A tryptophan on a loop of the target, a bacterial HNH endonuclease, marked the site covered by the starting design, an antibody Fv. Every structure, contact and effect on binding described here came from computational prediction, and none was measured.

Target sequence: MNTENKTFNIVEAAKAQKQYCDENPSPHFAPTSGRCWSCSRNIYEAVNHKGSEWNGVKYPDYVTGISVEKAGRELVTGCPHCNRSYCD

Starting Fv: VH: QVQLQQSGPRLVRPSQTLSLTCAISGDSISSGDAPLSWIRQSPSRGLEWLGRTIPYLGWRNKYAVSVESRITVNPDTSRNQFTLQLNSVTPEDTALYYCARQDADIETNELTFYWGQGTLVTVSS VL: QSALTQPASVSGSPGQSITISCTGTSSVVGDNVNVHWYQQHPDKAPKVLLYEDSKRASGVSSRFSGSKSGNTASLTISGLQAEDQADYHCQSVTSGGEWVFGGGTKLTVL

Co-folded model of the target and the binder:
Amino acid sequence: MNTENKTFNIVEAAKAQKQYCDENPSPHFAPTSGRCWSCSRNIYEAVNHKGSEWNGVKYPDYVTGISVEKAGRELVTGCPHCNRSYCD
Amino acid sequence: QVQLQQSGPRLVRPSQTLSLTCAISGDSISSGDAPLSWIRQSPSRGLEWLGRTIPYLGWRNKYAVSVESRITVNPDTSRNQFTLQLNSVTPEDTALYYCARQDADIETNELTFYWGQGTLVTVSS
Amino acid sequence: QSALTQPASVSGSPGQSITISCTGTSSVVGDNVNVHWYQQHPDKAPKVLLYEDSKRASGVSSRFSGSKSGNTASLTISGLQAEDQADYHCQSVTSGGEWVFGGGTKLTVL
């Protein structure tokens, strides 16, 4: 299964996570603004990371962030950028 | 417009507890998951973050390791304020103390930083 | 010693550009760690100038700009003016969630 389309939109992802938490019996662990209280990045914002080369092996560029689709289908318990857990 | 107003004593004797209050006007202290911090400043150590509380699933605290055995930060939602208590003070705790609040606007993704006016606290006999 | 290193002082003449550095390990200045910059005039609280390395706070002149490369964040002030004479602090957040400040830089406008 290929990766699904990923939509990055802070406002829509925050609404999607709120709706998910309203419809499921779980706490809303993620910050309501999306702003990580550890690294200050917004968890719903796409952040681009440059790939690297080490020992002759090239690693591709990659993106971190929580898509609208992910925020709507599962509980967000941590920051995708700095890996800080919110459910401790 | 959000404003932070500090109050508290300016002279504290060694071994006593330093207590400061930060009152917030223009918004609720629990709005928007905004972290509420205490920071102090002295000539020898510069700016030094002491700790914060976040209105998140109740109130969640984090303290600087250097003071964590002596510090408490308490919210008081009924008075829209939060306090700093620092136990067992010594002259090394003499500093200019600030409270601060970090707001996030989800629509614009902007951060806004609010600081209190500062309270100079002297720890001396 | 602070985990963030700033020069103790810098100076410049009106109209010139100056740069203030803020250096640390990758854990406090690297790619995944935002750096904020504060201006502090005598007897005043710090005021945020830049947040997230390079974003200007509301009302801050475009003469203030920020960048980050490797483990060094930089604040550049162009078109230096007398009122820019102040202390400047960088700040980041550790992986444990603690705020850390640089030692501060005193800018003198000659």
């Amino acid at each position: 299964m290929n990766t699904e389309n990923k939509t990055f939109n802070i406002v829509e992802a925050a609404k999607a996570q709120k709706q998910y938490c309203d419809e499921n019996p779980s706490p809303h662990f993620a910050p309501t603004s999306g702003r990580c209280w550890s690294c200050s990045r917004n968890i719903y914002e796409a952040v681009n990371h440059k790939g690297s080369e080490w020992n002759g092996v090239k690693y591709p560029d990659y993106v971190t962030g929580i898509s609208v689709e992910k925020a709507g289908r599962e509980l967000v318990t941590g920051c995708p950028h700095c890996n800080r857990s919110y459910c401790d | 417009q959000v404003q932070l107003q500090q109050s508290g004593p300016r002279l504290v004797r060694p071994s006593q507890t330093l207590s400061l209050t930060c009152a917030i006007s223009g918004d609720s202290i629990s709005s928007g998951d905004a972290p509420l911090s205490w920071i102090r400043q002295s000539p020898s150590r510069g700016l030094e973050w002491l700790g914060r509380t976040i209105p998140y699933l109740g109130w969640r605290n984090k303290y600087a390791v250097s003071v964590e055995s002596r510090i408490t930060v308490n919210p008081d939602t009924s008075r829209n304020q939060f306090t700093l208590q620092l136990n067992s003070v010594t002259p090394e705790d003499t500093a200019l103390y600030y409270c601060a609040r970090q707001d996030a606007d989800i629509e614009t993704n902007e951060l806004t930083f609010y600081w209190g006016q500062g309270t100079l606290v002297t720890v001396s006999s | 010693q602070s985990a963030l290193t700033q020069p103790a002082s810098v100076s410049g003449s009106p109209g010139q550009s100056i740069t203030i550095s803020c250096t640390g390990t990758s854990s406090v200045v690297g790619d995944n760690v935002n750096v904020h910059w504060y201006q502090q005039h005598p007897d005043k609280a710090p005021k945020v100038l830049l947040y997230e390395d390079s974003k200007r706070a509301s009302g801050v002149s475009s003469r203030f700009s920020g960048s980050k490369s490797g483990n060094t964040a930089s604040l550049t002030i162009s078109g230096l003016q007398a009122e820019d004479q102040a202390d400047y602090h960088c700040q980041s957040v550790t992986s444990g969630g603690e705020w850390v400040f640089g030692g501060g830089t005193k800018l003198t406008v000659l």

Binder residues carry the prefix H: for the heavy chain or L: for the light chain, and residues without a prefix belong to the target. Numbering is sequential along each chain and follows no antibody scheme. Each round edited the template, meaning the best design up to that point, and was compared with it.

## Round 1: CDR-H1 and CDR-L1

Predicted binding to the target, given H:p.Pro35Ile + L:p.Asn34Ala, rose. H:Pro35 had made no lasting contact, whereas isoleucine laid its hydrocarbon side chain against Trp37. L:Asn34 had rested on Arg41, and the smaller alanine instead formed a main-chain hydrogen bond with the backbone of Cys39. Elsewhere, H:Asp33 gained hydrogen bonds to Ser33 and L:Asn32 to the His81 backbone, while H:Tyr56 lost its bond to Phe29. Either edit could have been responsible, and both entered the template.

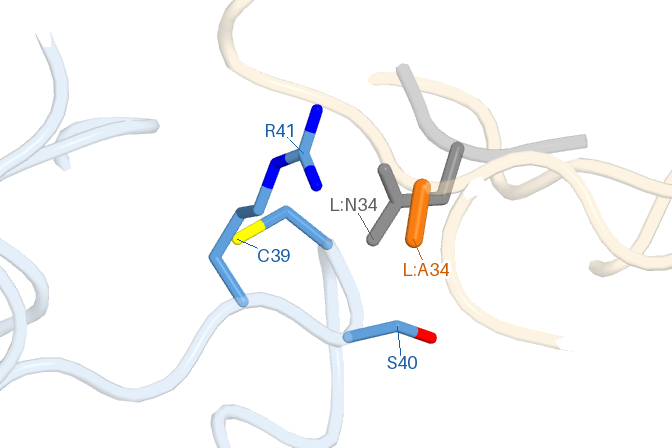
L:p.Asn34Ala, with the old side chain in gray, the new one in orange, and the target's Cys39, Ser40 and Arg41 in blue. Here and below, any dashes link polar atoms that lie close in one sampled model; the text goes by what most predictions agree on, which may be fewer bonds.

## Round 2: Histidine at H:106

With H:p.Ile106His installed, the Fv was predicted to be a far inferior binder. The CDR-H3 isoleucine had touched Ala14, on a target helix, and Ser33, on a loop. The variant could not be placed reliably, so it is only an inference that a polar, flat ring suited this spot poorly. The template kept isoleucine.

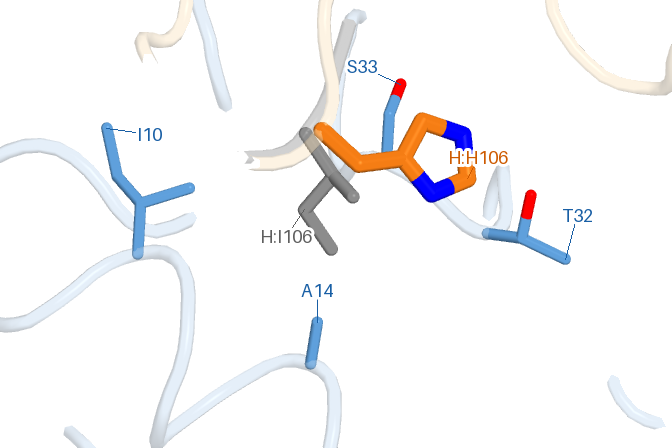
H:p.Ile106His beside Ile10, Ala14, Thr32 and Ser33.

## Round 3: Leucine at H:106

Modelled engagement of the target by the H:p.Ile106Leu variant intensified. Leucine retained Ala14 and Ser33 and also reached Ile10 and Val11 on the helix, while H:Asp33 exchanged packing on Thr32 for a hydrogen bond. Leucine branches one carbon farther from the backbone than isoleucine, which probably spread its methyl groups over more of the nonpolar patch. The edit was carried forward.

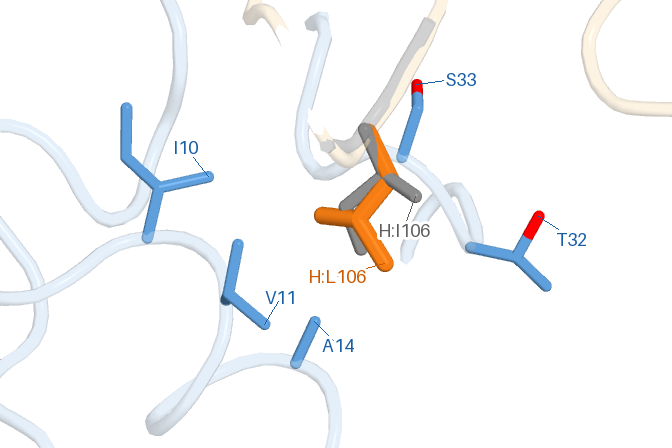
H:p.Ile106Leu with Ile10, Val11, Ala14, Thr32 and Ser33.

## Round 4: Acids at H:109 and L:30

Next to the template, the H:p.Asn109Asp + L:p.Gly30Glu variant was predicted to bind far worse. H:Asn109 had hydrogen-bonded to Arg35, Asn42 and Glu45. Aspartate made a salt bridge with Arg35 but lost Glu45, and H:Leu106 slipped off Ile10 and Val11. A carboxylate cannot donate a hydrogen bond as an amide does, and it may have repelled Glu45. L:Glu30 found no stable partner where glycine had grazed Arg41, though its share of the loss was not isolated. Neither edit was kept.

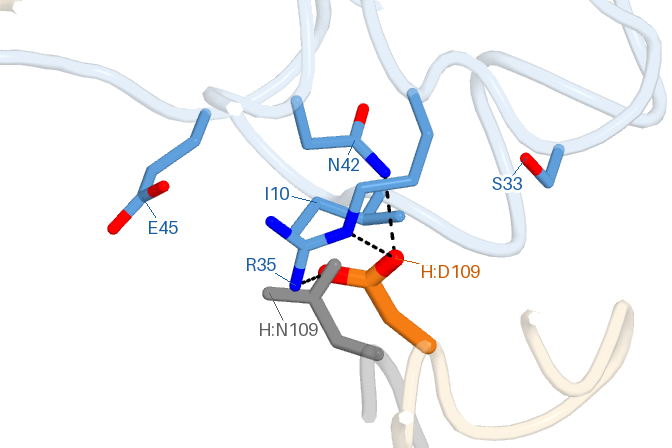
H:p.Asn109Asp among Ile10, Ser33, Arg35, Asn42 and Glu45.

## Round 5: Isoleucine at L:36

Variant L:p.His36Ile was annotated as affinity-preserving in the prediction. The histidine's hydrogen bond to Ser40 disappeared, as did the salt bridge from L:Glu52 to Arg41, and isoleucine made no consistent contact. H:Gln102 picked up a hydrogen bond to Ser40, which may have compensated. The template was unchanged.

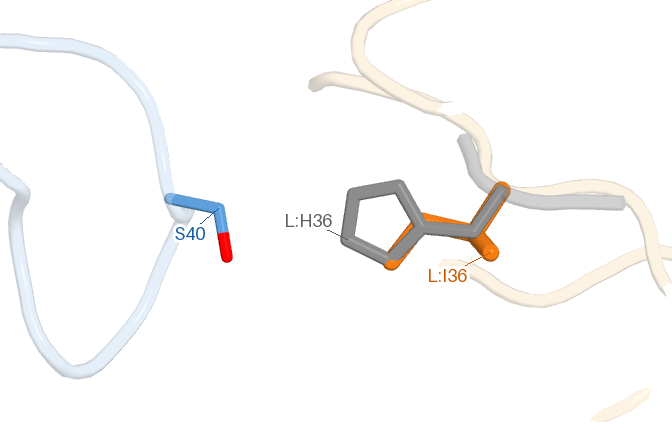
L:p.His36Ile near Ser40.

## Round 6: Isoleucine at H:111

Computed binding, given H:p.Leu111Ile, stayed level. Both isomers lay against Arg35, and no other contact changed. Unlike H:106, this CDR-H3 position seemed indifferent to where the side chain branched. Leucine stayed.

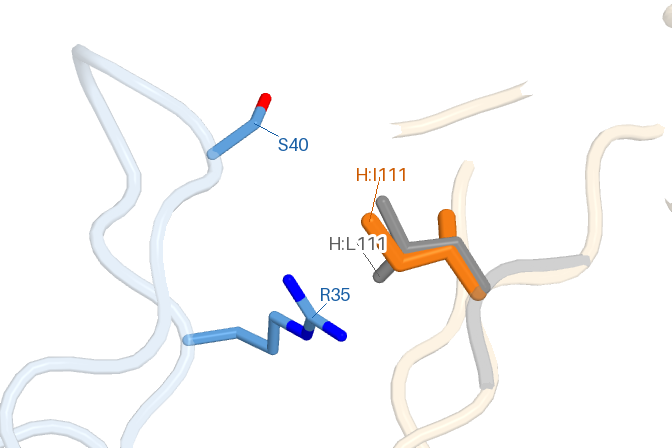
H:p.Leu111Ile beside Arg35 and Ser40.

## Round 7: Isoleucine at H:52

With H:p.Arg52Ile installed, the Fv was expected to be an equivalent binder. The long CDR-H2 arginine had leaned on Trp37, a contact that the shorter isoleucine did not maintain. It appeared dispensable, perhaps because other heavy-chain residues still covered the indole ring. The edit was not adopted.

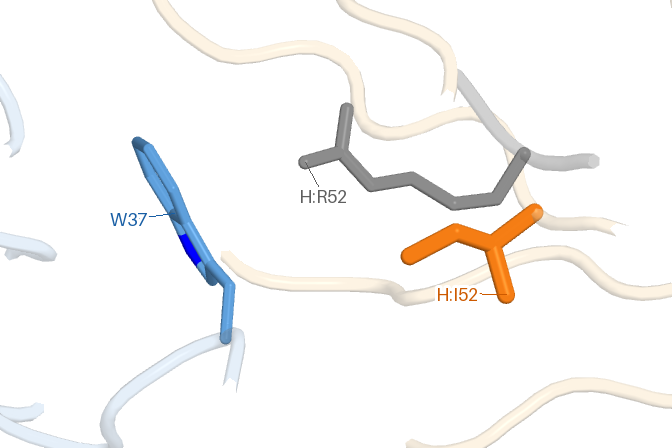
H:p.Arg52Ile near Trp37.

## Round 8: Tyrosine at L:32

Predicted engagement by the L:p.Asn32Tyr variant persisted essentially unchanged. Asparagine had hydrogen-bonded to His49 and the His81 backbone. Tyrosine instead rested against both histidines and hydrogen-bonded to Tyr62, and L:Ala34 gained contact with Ser40. The new interactions apparently balanced the old, and the template retained asparagine.

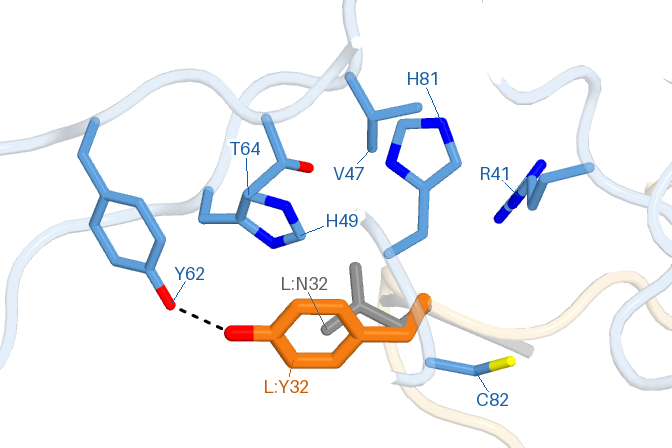
L:p.Asn32Tyr with His49, Tyr62, His81 and their neighbours.

## Round 9: Tyrosine at L:33

Next to the template, the L:p.Val33Tyr variant bound about equally well in the model. Valine had only brushed Arg41, while the larger tyrosine settled against Cys39 and Cys82. The contacts did not explain why this added packing brought no benefit. Valine remained.

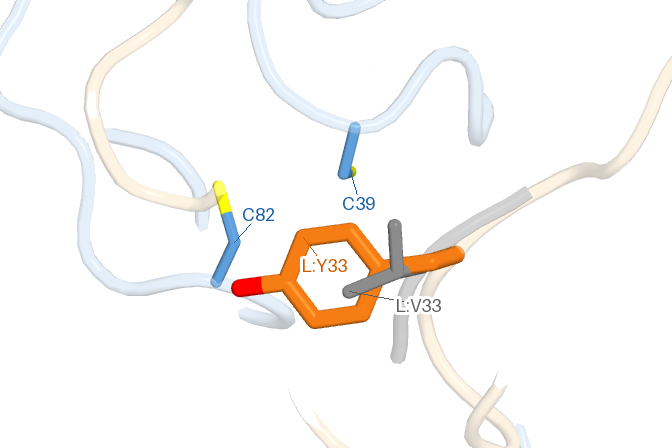
L:p.Val33Tyr beside Cys39 and Cys82.

## Round 10: H:35 and L:95

Variant H:p.Ile35Tyr + L:p.Ser95Gln was computed to be affinity-lowering. H:Tyr35 met Trp37 as isoleucine had, and L:Gln95 kept the hydrogen bond to Arg84, which came from the binder's main chain. With the partners unchanged, the contacts gave no explanation. Both replacements were bulkier and either might have fitted less well. Both were discarded.

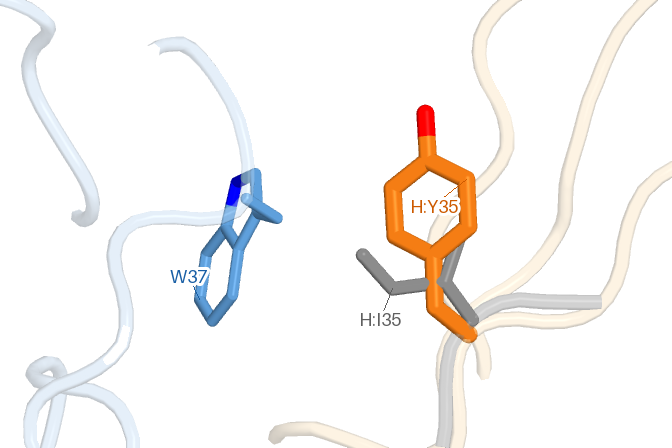
H:p.Ile35Tyr next to Trp37.

## Round 11: Aspartates at H:32 and L:97

Predicted binding, given H:p.Gly32Asp + L:p.Gly97Asp, rose. In CDR-L3, L:Gly97 had scarcely reached Ser38 and Arg84, but aspartate hydrogen-bonded to the serine and formed a salt bridge with the arginine. H:Asp32 merely skimmed Thr32, where glycine had had no regular partner. H:Arg60 also came against Trp37 and H:Tyr56 against Thr32, while H:Asp33 lost contact with Pro31 and the Thr32 backbone. The new charge pair was the likeliest cause, although the edits were not tested separately. Both joined the template.

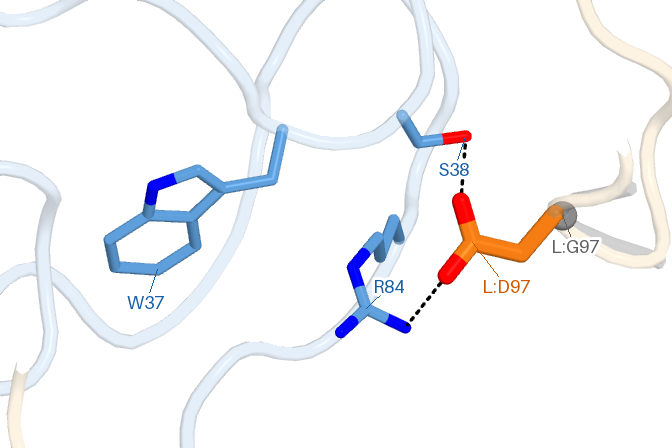
L:p.Gly97Asp with Trp37, Ser38 and Arg84.

## Round 12: H:57 and H:104

With H:p.Leu57Ile + H:p.Ala104Ser installed, the Fv was modelled as an inferior binder. H:Ile57 stayed on Phe29, and H:Ser104 kept alanine's contact with Arg35 while adding hydrogen bonds to it and to Ser33. L:Lys55 gained a salt bridge to Glu45, but L:Glu52 lost its bridge to Arg41 and H:Tyr56 left Thr32. Burying a hydroxyl means stripping it of water, so the new bonds may not have paid their way, but the altered branching at H:57 could equally have mattered. The template stood.

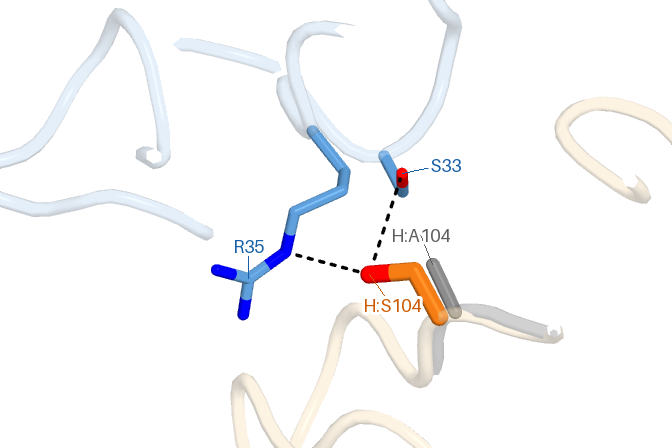
H:p.Ala104Ser beside Ser33 and Arg35.

## Round 13: H:106 and L:32

Computed engagement by the H:p.Leu106Asn + L:p.Asn32Phe variant waned sharply. H:Asn106 touched only Ser33, giving up Ile10, Val11 and Ala14. L:Phe32 lay against His49 and His81 but could not reproduce asparagine's hydrogen bonds, and the L:Glu52 bridge to Arg41 was lost. Since an aromatic ring at L:32 had been tolerated in round 8, suspicion fell mainly on the uncovered helix. Phenylalanine lacks tyrosine's hydroxyl, however, so it could not be cleared. Neither edit was retained.

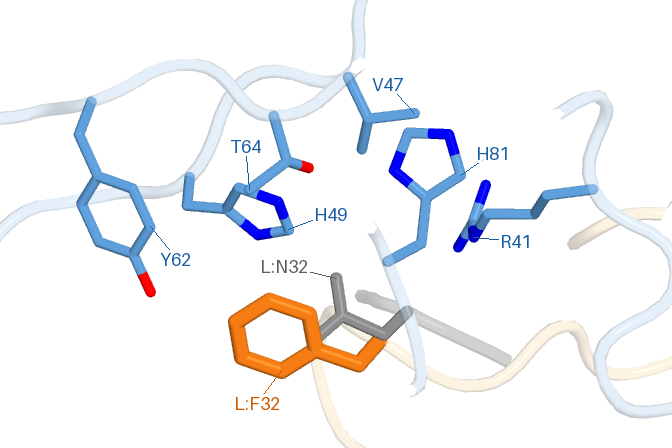
L:p.Asn32Phe with His49, Tyr62, His81 and nearby target residues.

## Round 14: Glutamine at L:99

Next to the template, the L:p.Trp99Gln variant was predicted to bind better. Despite its size, the CDR-L3 tryptophan had held no persistent contact. Glutamine hydrogen-bonded to the Ser38 backbone, and L:Val33 came to rest on Cys39. A slimmer, flexible amide probably matched the polar main chain of this loop better than a rigid indole. The edit became part of the template.

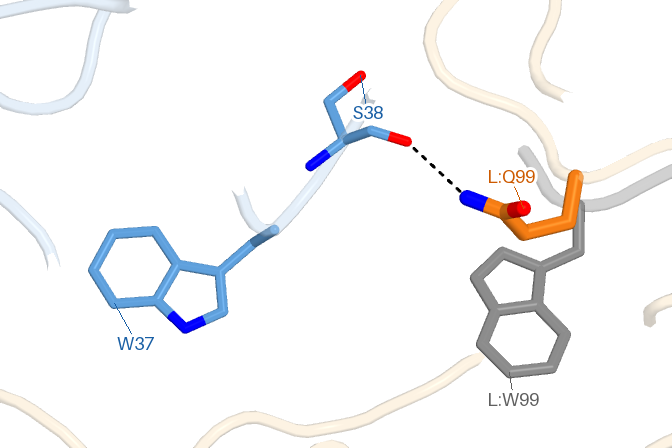
L:p.Trp99Gln near Trp37 and Ser38.

## Round 15: H:35 and L:97

Variant H:p.Ile35Trp + L:p.Asp97Ala was annotated as strongly affinity-lowering in the prediction. L:Ala97 still touched Arg84 but had neither the salt bridge nor the hydrogen bond to Ser38. H:Trp35 remained against Trp37. Elsewhere, H:Tyr56 gained Phe29 and L:Glu52 lost its bridge to Arg41. The result fitted an important role for the carboxylate, but an aromatic residue at H:35 had also accompanied the decline in round 10, so both edits may have contributed. Both were dropped.

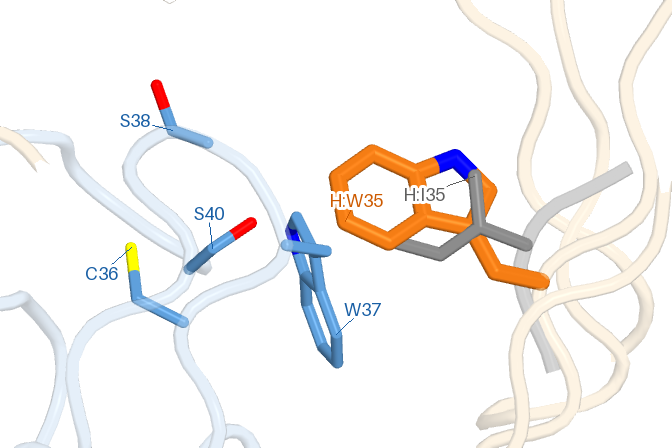
H:p.Ile35Trp with Cys36, Trp37, Ser38 and Ser40.

## Round 16: Arginine at L:32

Modelled binding, given L:p.Asn32Arg, stayed level. Arginine let go of His49, kept the contacts with His81 and added a hydrogen bond to the Pro80 backbone. L:Val33 and L:Ala34 lost their contacts with Cys39, and L:Glu52 touched Arg41 without a salt bridge. Why these losses cost so little was unclear from the contacts. Asparagine stayed in the template.

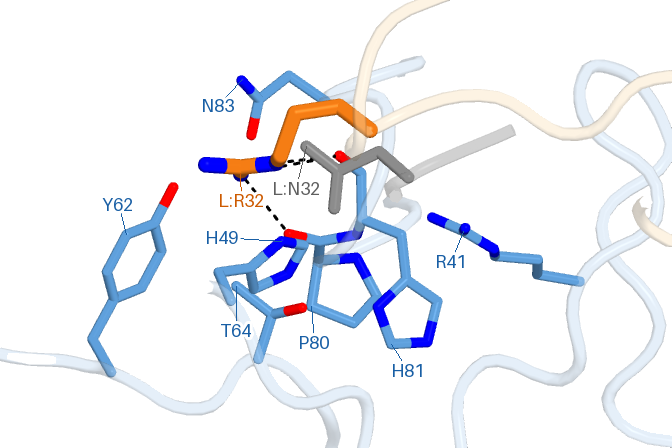
L:p.Asn32Arg among target residues including Arg41, His49, Pro80 and His81.

## Round 17: H:111 and L:97

With H:p.Leu111Arg + L:p.Asp97Thr installed, the Fv was predicted to be a much poorer binder. No dependable arrangement of the complex emerged, leaving only the old contacts to reason from. Arginine would have put a positive charge where leucine had lain on Arg35, and threonine removed the negative charge paired with Arg84. Either change could have been damaging, and neither was kept.

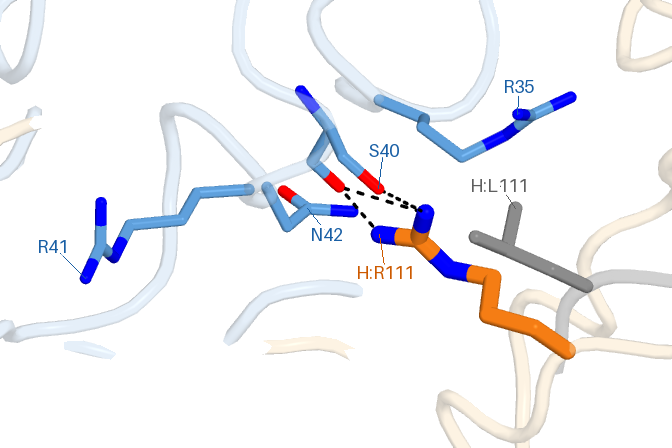
H:p.Leu111Arg with Arg35, Ser40, Arg41 and Asn42.

## The final design

The best design was the template from round 14, carrying H:p.Gly32Asp + H:p.Pro35Ile + H:p.Ile106Leu + L:p.Asn34Ala + L:p.Gly97Asp + L:p.Trp99Gln. It was predicted to bind far better than the starting Fv, and its interface was modelled with confidence.

Final Fv: VH: QVQLQQSGPRLVRPSQTLSLTCAISGDSISSDDAILSWIRQSPSRGLEWLGRTIPYLGWRNKYAVSVESRITVNPDTSRNQFTLQLNSVTPEDTALYYCARQDADLETNELTFYWGQGTLVTVSS VL: QSALTQPASVSGSPGQSITISCTGTSSVVGDNVAVHWYQQHPDKAPKVLLYEDSKRASGVSSRFSGSKSGNTASLTISGLQAEDQADYHCQSVTSGDEQVFGGGTKLTVL

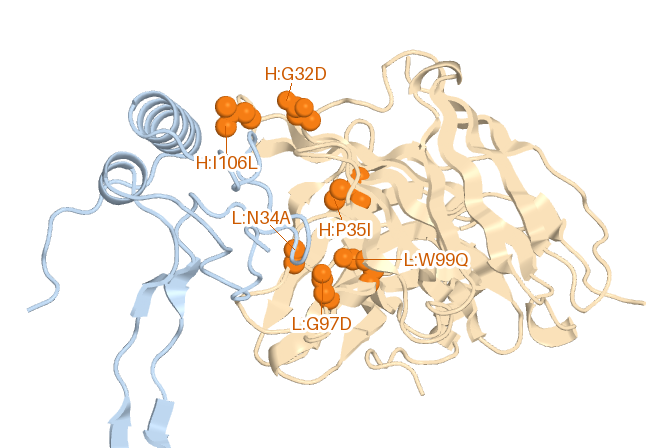
The whole final complex, with the target in pale blue, the binder in pale orange and the side chains that differ from the start as orange spheres.

## What the target wanted from a binder

The predictions most clearly favored leucine at H:106, covering Ile10, Val11 and Ala14, and glutamine at L:99, bonding to the Ser38 backbone, since each was tested alone. Paired edits also pointed to an acid at L:97 facing Arg84, a medium-sized aliphatic residue at H:35 against Trp37, and a small residue at L:34 beside Cys39. Around Arg35, the favored designs kept nonpolar side chains at H:104 and H:111, and a neutral amide at H:109 that also reached Asn42 and Glu45.

The predictions disfavored polar residues at H:106. On the less certain evidence of paired edits, they also argued against aromatics at H:35, an acid at H:109, a positive charge at H:111 and removal of the acid at L:97. The replacements tried singly at L:32, L:33, L:36 and H:52 were tolerated without gain, and added contacts alone did not guarantee stronger predicted binding.